The target is a cellulose binding domain-containing protein from Streptomyces.

Target sequence: TPTPTPTDGACTASYRTVSSWQGGYQAEVTVKNTGSAALTGWSVDWDLGGATIASLWNGTLTTAQGRATVRNAAFNGSLSPGATVSFGFTANGTAGTPAPHCAAG

Starting design, a 68-residue minibinder: SDEEFEKKLEEIMKEVMEENGGYDEEEAEEFREWLEERGLLEQFKAMDDFSLRIAVRFNYRQFKEEKS

Computed backbone of the complex, before any changes:
């Protein structure tokens, strides 16, 4: 059975903690199109490590079983090769260093 | 309330713009429209003051990058 070929629009996500305080933190995630074709949508997911997201902007959040999934908002899903887009959030809990996963589509 | 949100948003926008080259009433209106077109004003209404300030600062940077 043929495995669907991924689109030529690969992406990566970079996660960083912008600041942290007792009981909470601010993070920013940057999505980059590392492929040669434009993306028409993207999603990023990561392990929350026990944190809960308090506020998130520039994306649409779904959380399940300790993982966050953020899909592009309507205005920022198209992403040319080499371009970036970012979303941000505040969270309750202890800041971690998750390895985010980015997917096209 | 909506009135309280609008006042707080205006104060925060002024603070953020002053941090970034100065307040300009025309640019402030452009930024507010930019936020509204993206549905971000609705997201902002649910935020506490601390998160709102962070989100406004974040998005003003994005707005300026798109203008240039």
């Amino acid at each position: 059975t043929p495995t669907p070929t991924p689109t030529d629009g690969a992406c990566t996500a970079s996660y960083r903690t912008v600041s942290s305080w007792q009981g909470g933190y601010q993070a920013e995630v940057t999505v980059k199109n590392t492929g040669s074709a434009a993306l028409t949508g993207w999603s990023v997911d990561w392990d929350l490590g026990g944190a809960t997201i308090a506020s998130l902007w520039n994306g649409t959040l779904t959380t399940a079983q300790g993982r966050a999934t953020v899909r592009n908002a309507a205005f920022n899903g198209s992403l040319s090769p080499g371009a970036t887009v970012s979303f941000g959030f505040t969270a309750n809990g202890t800041a971690g260093t998750p390895a985010p996963h980015c997917a096209a589509g | 309330s909506d009135e309280e949100f609008e006042k707080k948003l205006e104060e925060i926008m002024k603070e953020v713009m002053e941090e970034n080259g100065g307040y300009d009433e025309e640019e402030a209106e452009e930024f507010r429209e930019w936020l509204e077109e993206r549905g971000l004003l609705e997201q902002f209404k649910a935020m506490d003051d601390f998160s709102l300030r962070i989100a406004v600062r974040f998005n003003y940077r994005q707005f300026k990058e798109e203008k240039s």

All structures and outcomes here are computed predictions, with no experimental confirmation.

What does R61→S, in the binder's fourth helix, do to the starting design? The modelled interaction gets weaker. R61 forms a salt bridge with target E28, whereas serine makes no lasting contact. The bridge probably outweighs any repulsion from nearby target R16, and new contacts from binder Q43 do not compensate. The starting design remains the reference, the best design so far, on which each trial builds.

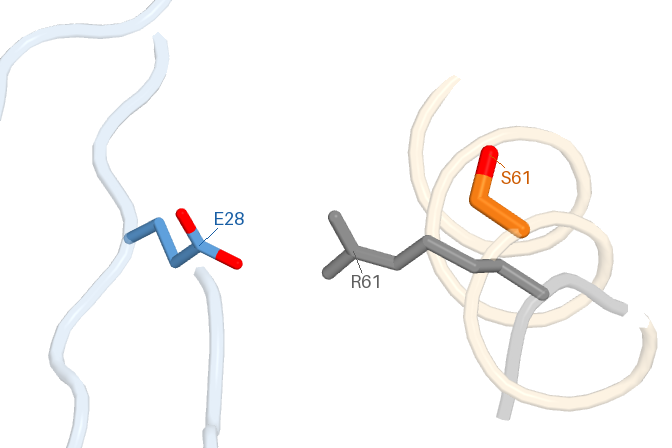
R61→S beside target E28, with the old side chain gray, the new one orange and the target blue. Dashes in these pictures mark polar contacts in a single prediction; some don't hold up in repeat predictions, and the text doesn't count them.

How does R38→K, in the second helix, compare? Predicted binding is about the same. Lysine rests against target F75 as arginine does, and keeps the long, positively charged side chain, which may be why it can stand in. Binder L40 and Q43 gain contacts without evident benefit, and the reference keeps R38.

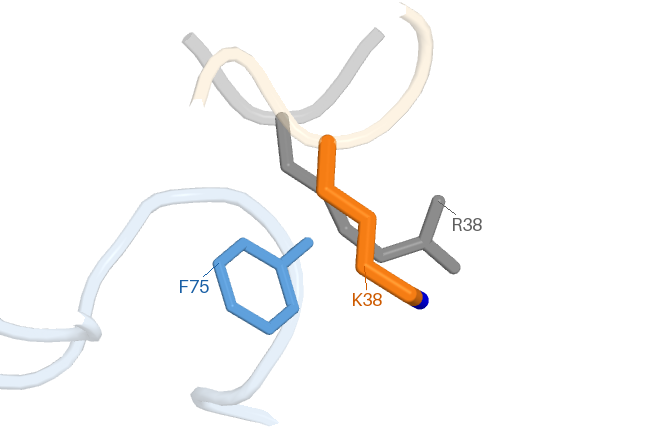
R38→K next to target F75.

What follows from M47→F, in a binder loop? The design is predicted to bind more tightly. Both residues lie against target S55 and W57, but a rigid aromatic ring may fit the tryptophan better than flexible methionine does. Binder I54 also gains contact with target T90. This variant becomes the reference.

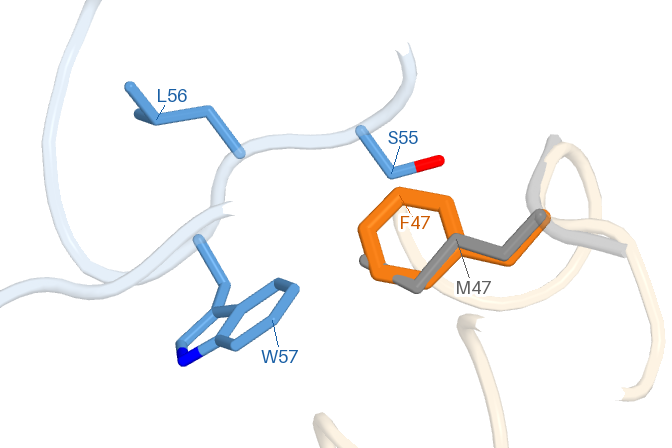
M47→F with target S55, L56 and W57.

What is the effect of F58→E, in the fourth helix? The modelled interaction holds about level. Phenylalanine covers target E28, W57, S86, F87 and G88. Glutamate keeps only W57 of these but hydrogen bonds to target Q26, while binder L40 reaches target W57 and binder I54 reaches target W21. These gains may offset the lost packing. F58 stays.

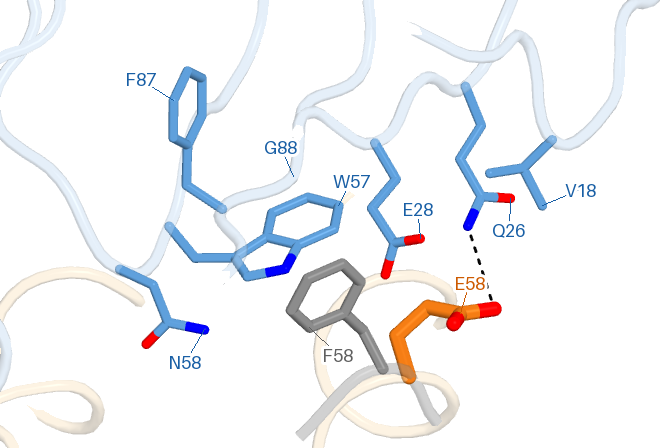
F58→E among target residues including Q26, E28, W57 and F87.

Does S51→R, also in the fourth helix, make a difference? Predicted binding hardly moves. Serine hydrogen bonds to target T90. Arginine does so too, while also bonding to target N92 and lying along A54, S55 and T90, and binder I54 picks up target W21. The cost of ordering a long side chain may cancel these gains, and the swap is not kept.

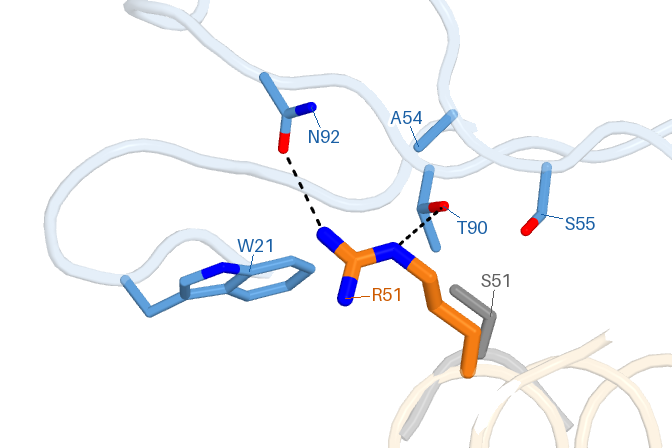
S51→R with target W21, A54, S55, T90 and N92.

Back in the loop, how does F47→L fare? The modelled interaction is essentially unchanged. Leucine still touches target S55 but gives up W57, and binder I54 loses target T90. Binder Q43 now meets target W57 and bonds to the backbone of N58, which may make up the difference. The reference retains F47.

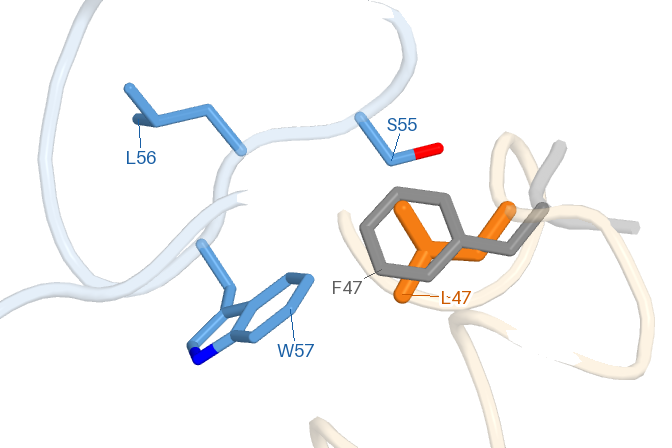
F47→L beside target S55, L56 and W57.

What happens when R38→E reverses a charge in the second helix? The design is predicted to bind much more weakly. Where arginine sat against target F75, there is now no reliable binding arrangement from which to read contacts. Since lysine is tolerated, the charge reversal is a plausible cause. The swap is dropped.

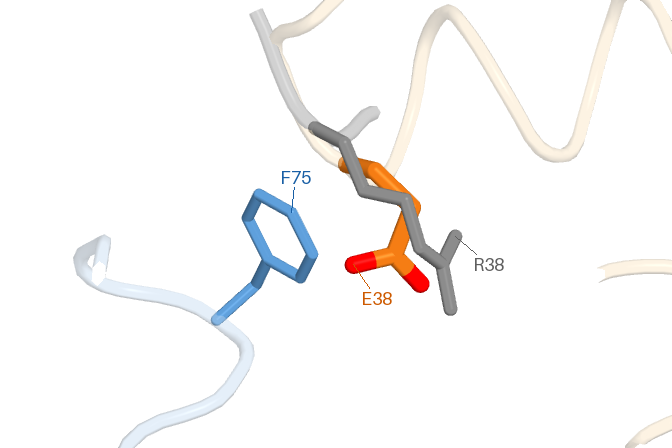
R38→E near target F75.

How does F58→L, one hydrophobic residue for another, turn out? The modelled interaction gets much weaker. The ring that spanned the target's strands around W57 and F87 is gone, and the binder can no longer be placed with confidence. Leucine perhaps supplies neither the broad surface of phenylalanine nor the hydrogen bond of glutamate. F58 remains.

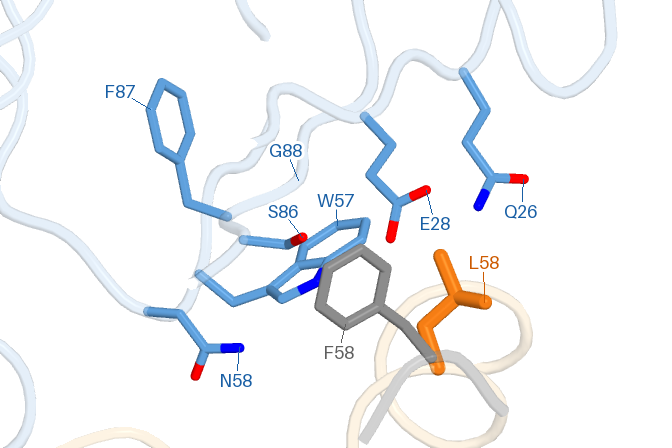
F58→L amid target residues including Q26, E28, W57 and F87.

What does S51→Y do in the fourth helix? This variant is predicted to bind far more weakly and is set aside. Tyrosine presses against target A54, S55 and T90 and bonds to N92, but loses serine's hydrogen bond to T90. Arginine makes similar contacts while keeping that bond, so its loss, or the rigid ring's bulk, may be responsible.

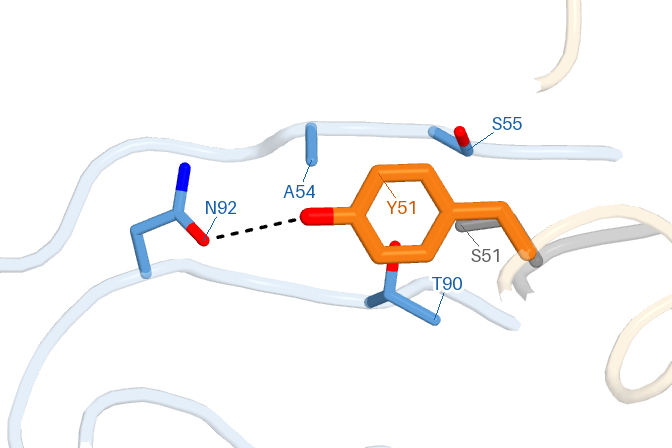
S51→Y with target A54, S55, T90 and N92.

And S51→D, at the same position? The modelled interaction gets stronger. Aspartate keeps the hydrogen bond to target T90, adds one to S55 and nestles against both, while binder I54 gains target W21. That last contact also appears with arginine and tyrosine, so the likelier explanation is a short carboxylate well matched to the target's hydroxyl groups. D51 joins F47 in the reference.

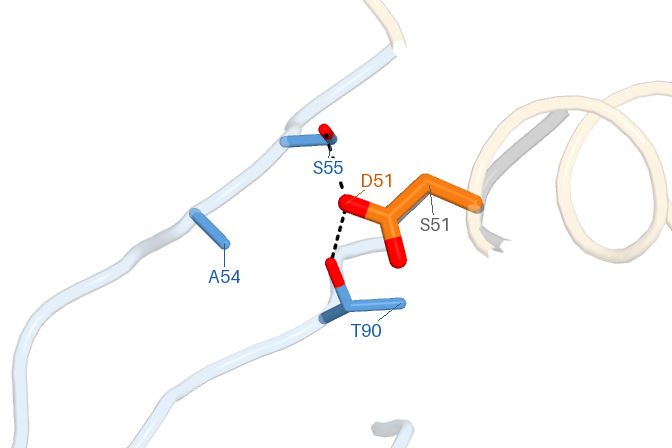
S51→D with target A54, S55 and T90.

What comes of N59→F, farther along the fourth helix? The design is predicted to bind much more weakly. Asparagine hydrogen bonds to target N58, which a phenylalanine side chain cannot do. The variant's placement on the target is uncertain, so blaming the lost bond or the added bulk is only an inference. N59 is retained.

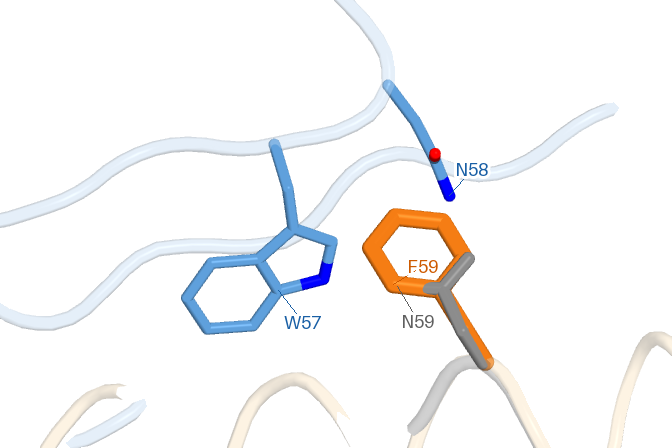
N59→F, laid onto the earlier design's pose, beside target W57 and N58.

How does an aromatic ring in the second helix, R38→F, perform? The modelled interaction gets far weaker. Like arginine, phenylalanine contacts target F75. Binder L40 joins it there, while binder I54 loses target W21. Touching F75 is apparently not all that this position needs to do, and the reference stands.

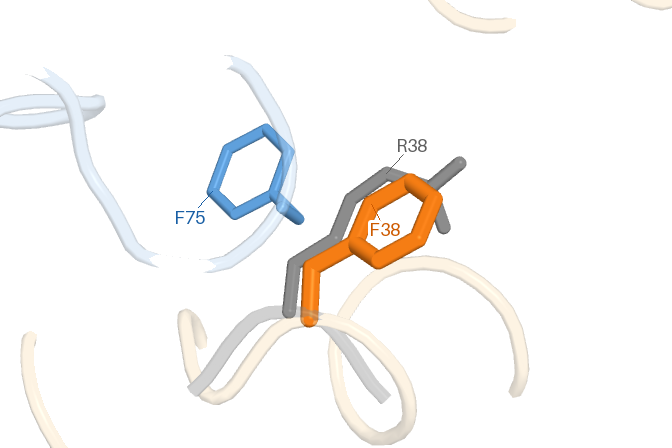
R38→F alongside target F75.

What about R38→Y, whose ring carries a hydroxyl? It too is predicted to bind far more weakly and is discarded. Tyrosine keeps the contact with target F75 and nothing shifts elsewhere, so the contacts do not explain the drop. Loss of the positive charge would fit both aromatic swaps.

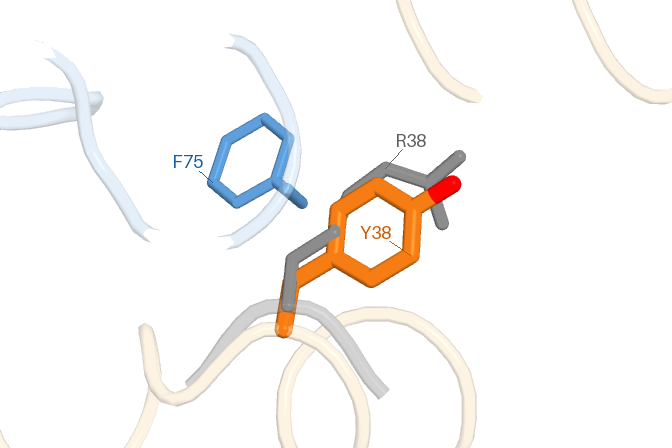
R38→Y alongside target F75.

Where does the branched, aliphatic swap R38→I lead? The modelled interaction gets weaker, though less sharply than with the rings. Isoleucine also takes arginine's place against target F75, again suggesting that hydrophobic contact cannot replace a flexible, positive side chain. R38 stays.

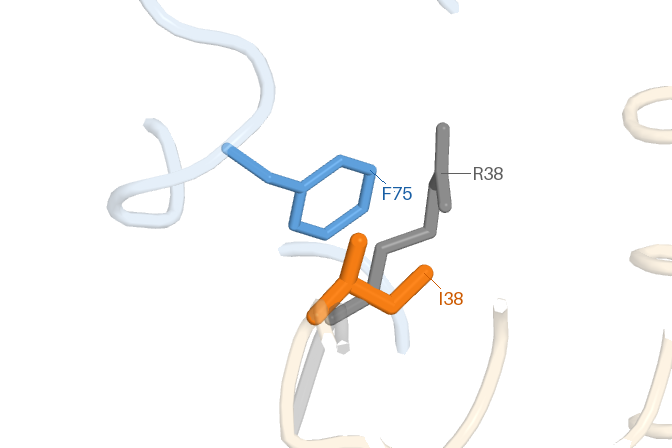
R38→I next to target F75.

Does E36→D, nearby in the second helix, matter? Predicted binding stays about where it was. Neither residue has a persistent contact with the target, and the swap shortens the side chain while preserving its charge, so the interface probably has little to respond to. The reference keeps E36.

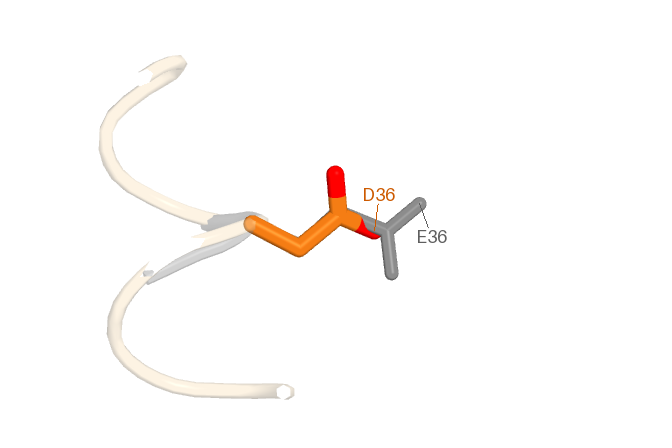
E36→D, with no target residue close enough to be drawn.

What results from Q43→F, in the third helix? The design is predicted to bind more weakly. Glutamine only grazes target L56, W57, N58 and G59, and phenylalanine finds no stable contact. In several earlier variants Q43 hydrogen bonds to the backbone of this stretch, so losing that ability may be the cost. The swap is not adopted.

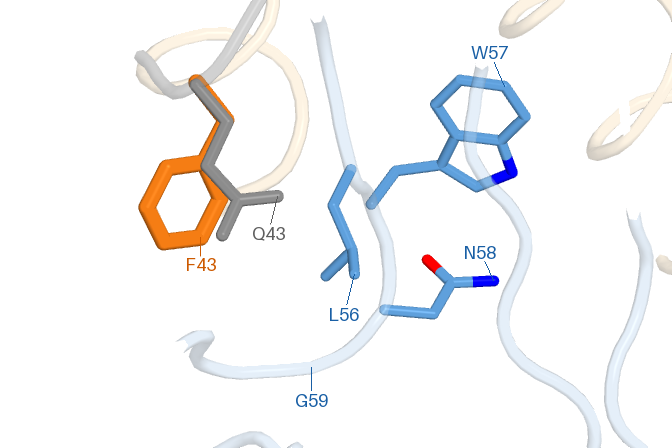
Q43→F near target L56, W57, N58 and G59.

How does Q62→V, late in the fourth helix, affect the design? The modelled interaction gets stronger. Glutamine merely brushes target S86 and valine has no lasting partner on the target, so the contacts offer no clear reason. An indirect effect on how the helix sits is possible. V62 enters the reference alongside F47 and D51.

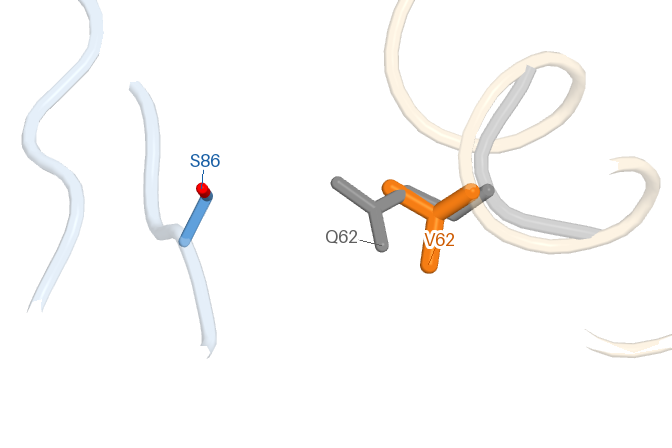
Q62→V near target S86.

What does a larger ring in the fourth helix, F50→W, bring? Predicted binding is much the same. Either residue leans on target W21, and tryptophan finds no additional partner, which suggests that phenylalanine already provides the useful surface. F50 is kept.

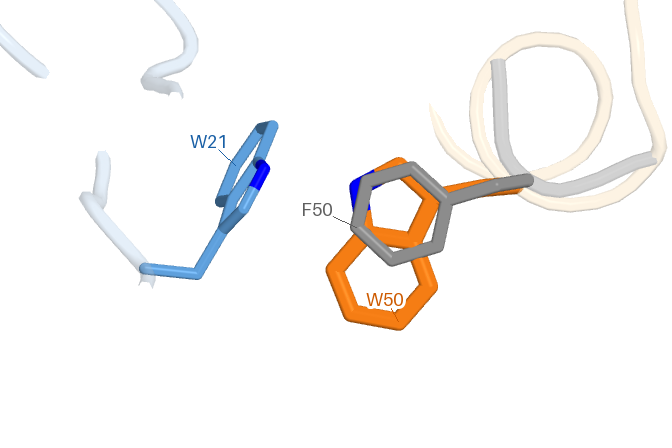
F50→W beside target W21.

With D51 and V62 now in place, what does R38→E do? The modelled interaction gets much weaker. This time glutamate is seen against target F75, as arginine was, and binder L40 gains target N58 and F75. However, binder Q43 loses the reference's hydrogen bond to the backbone of target L56, and binder I54 loses target W21. The reversed charge may disturb how the binder sits, and the reference is unchanged.

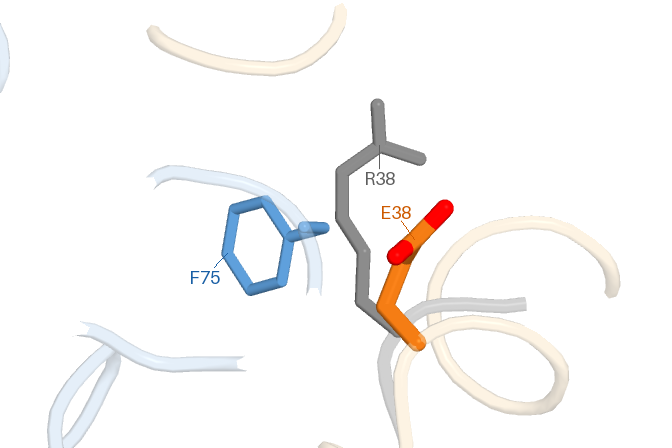
R38→E with target F75.

The best design overall carries M47→F + S51→D + Q62→V and is predicted to bind much more tightly than the start, with a confidently modelled interface.

Final sequence: SDEEFEKKLEEIMKEVMEENGGYDEEEAEEFREWLEERGLLEQFKAFDDFDLRIAVRFNYRVFKEEKS

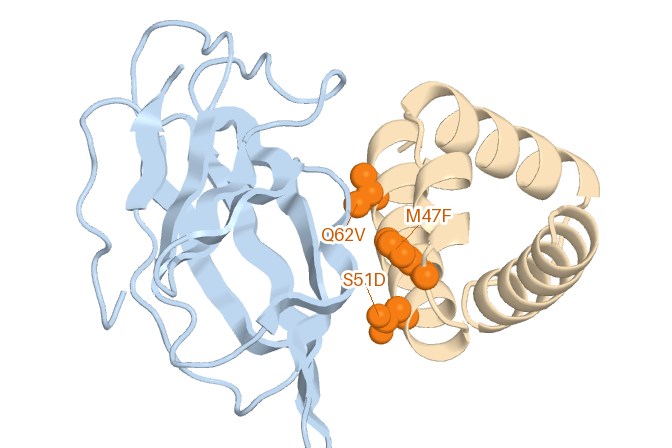
The whole final complex, with the target pale blue, the binder pale orange and the side chains that differ from the start as orange spheres.

The predictions favor a binder that lays hydrophobic side chains over the target's strands, especially W21 and W57. Binder F47, I54, A55 and F58 gather around target W57, while binder F50 and I54 cover target W21. Position 47 does well with phenylalanine or leucine, and position 50 with phenylalanine or tryptophan. Position 58 accepts a broad ring or a glutamate that reaches target Q26. Positions 54 and 55 are never varied, so their preferences remain open.

Around this core, the predictions favor specific polar groups on the binder: aspartate at 51 for target S55 and T90, asparagine at 59 for target N58, arginine at 61 for target E28, and glutamine at 43 for the target's backbone near L56. They also favor arginine or lysine at 38, beside target F75, and valine over glutamine at 62, for reasons the contacts leave unclear. The choices they disfavor are acidic, aromatic or isoleucine side chains at 38, phenylalanine at 43 or 59, tyrosine at 51, leucine at 58 and serine at 61.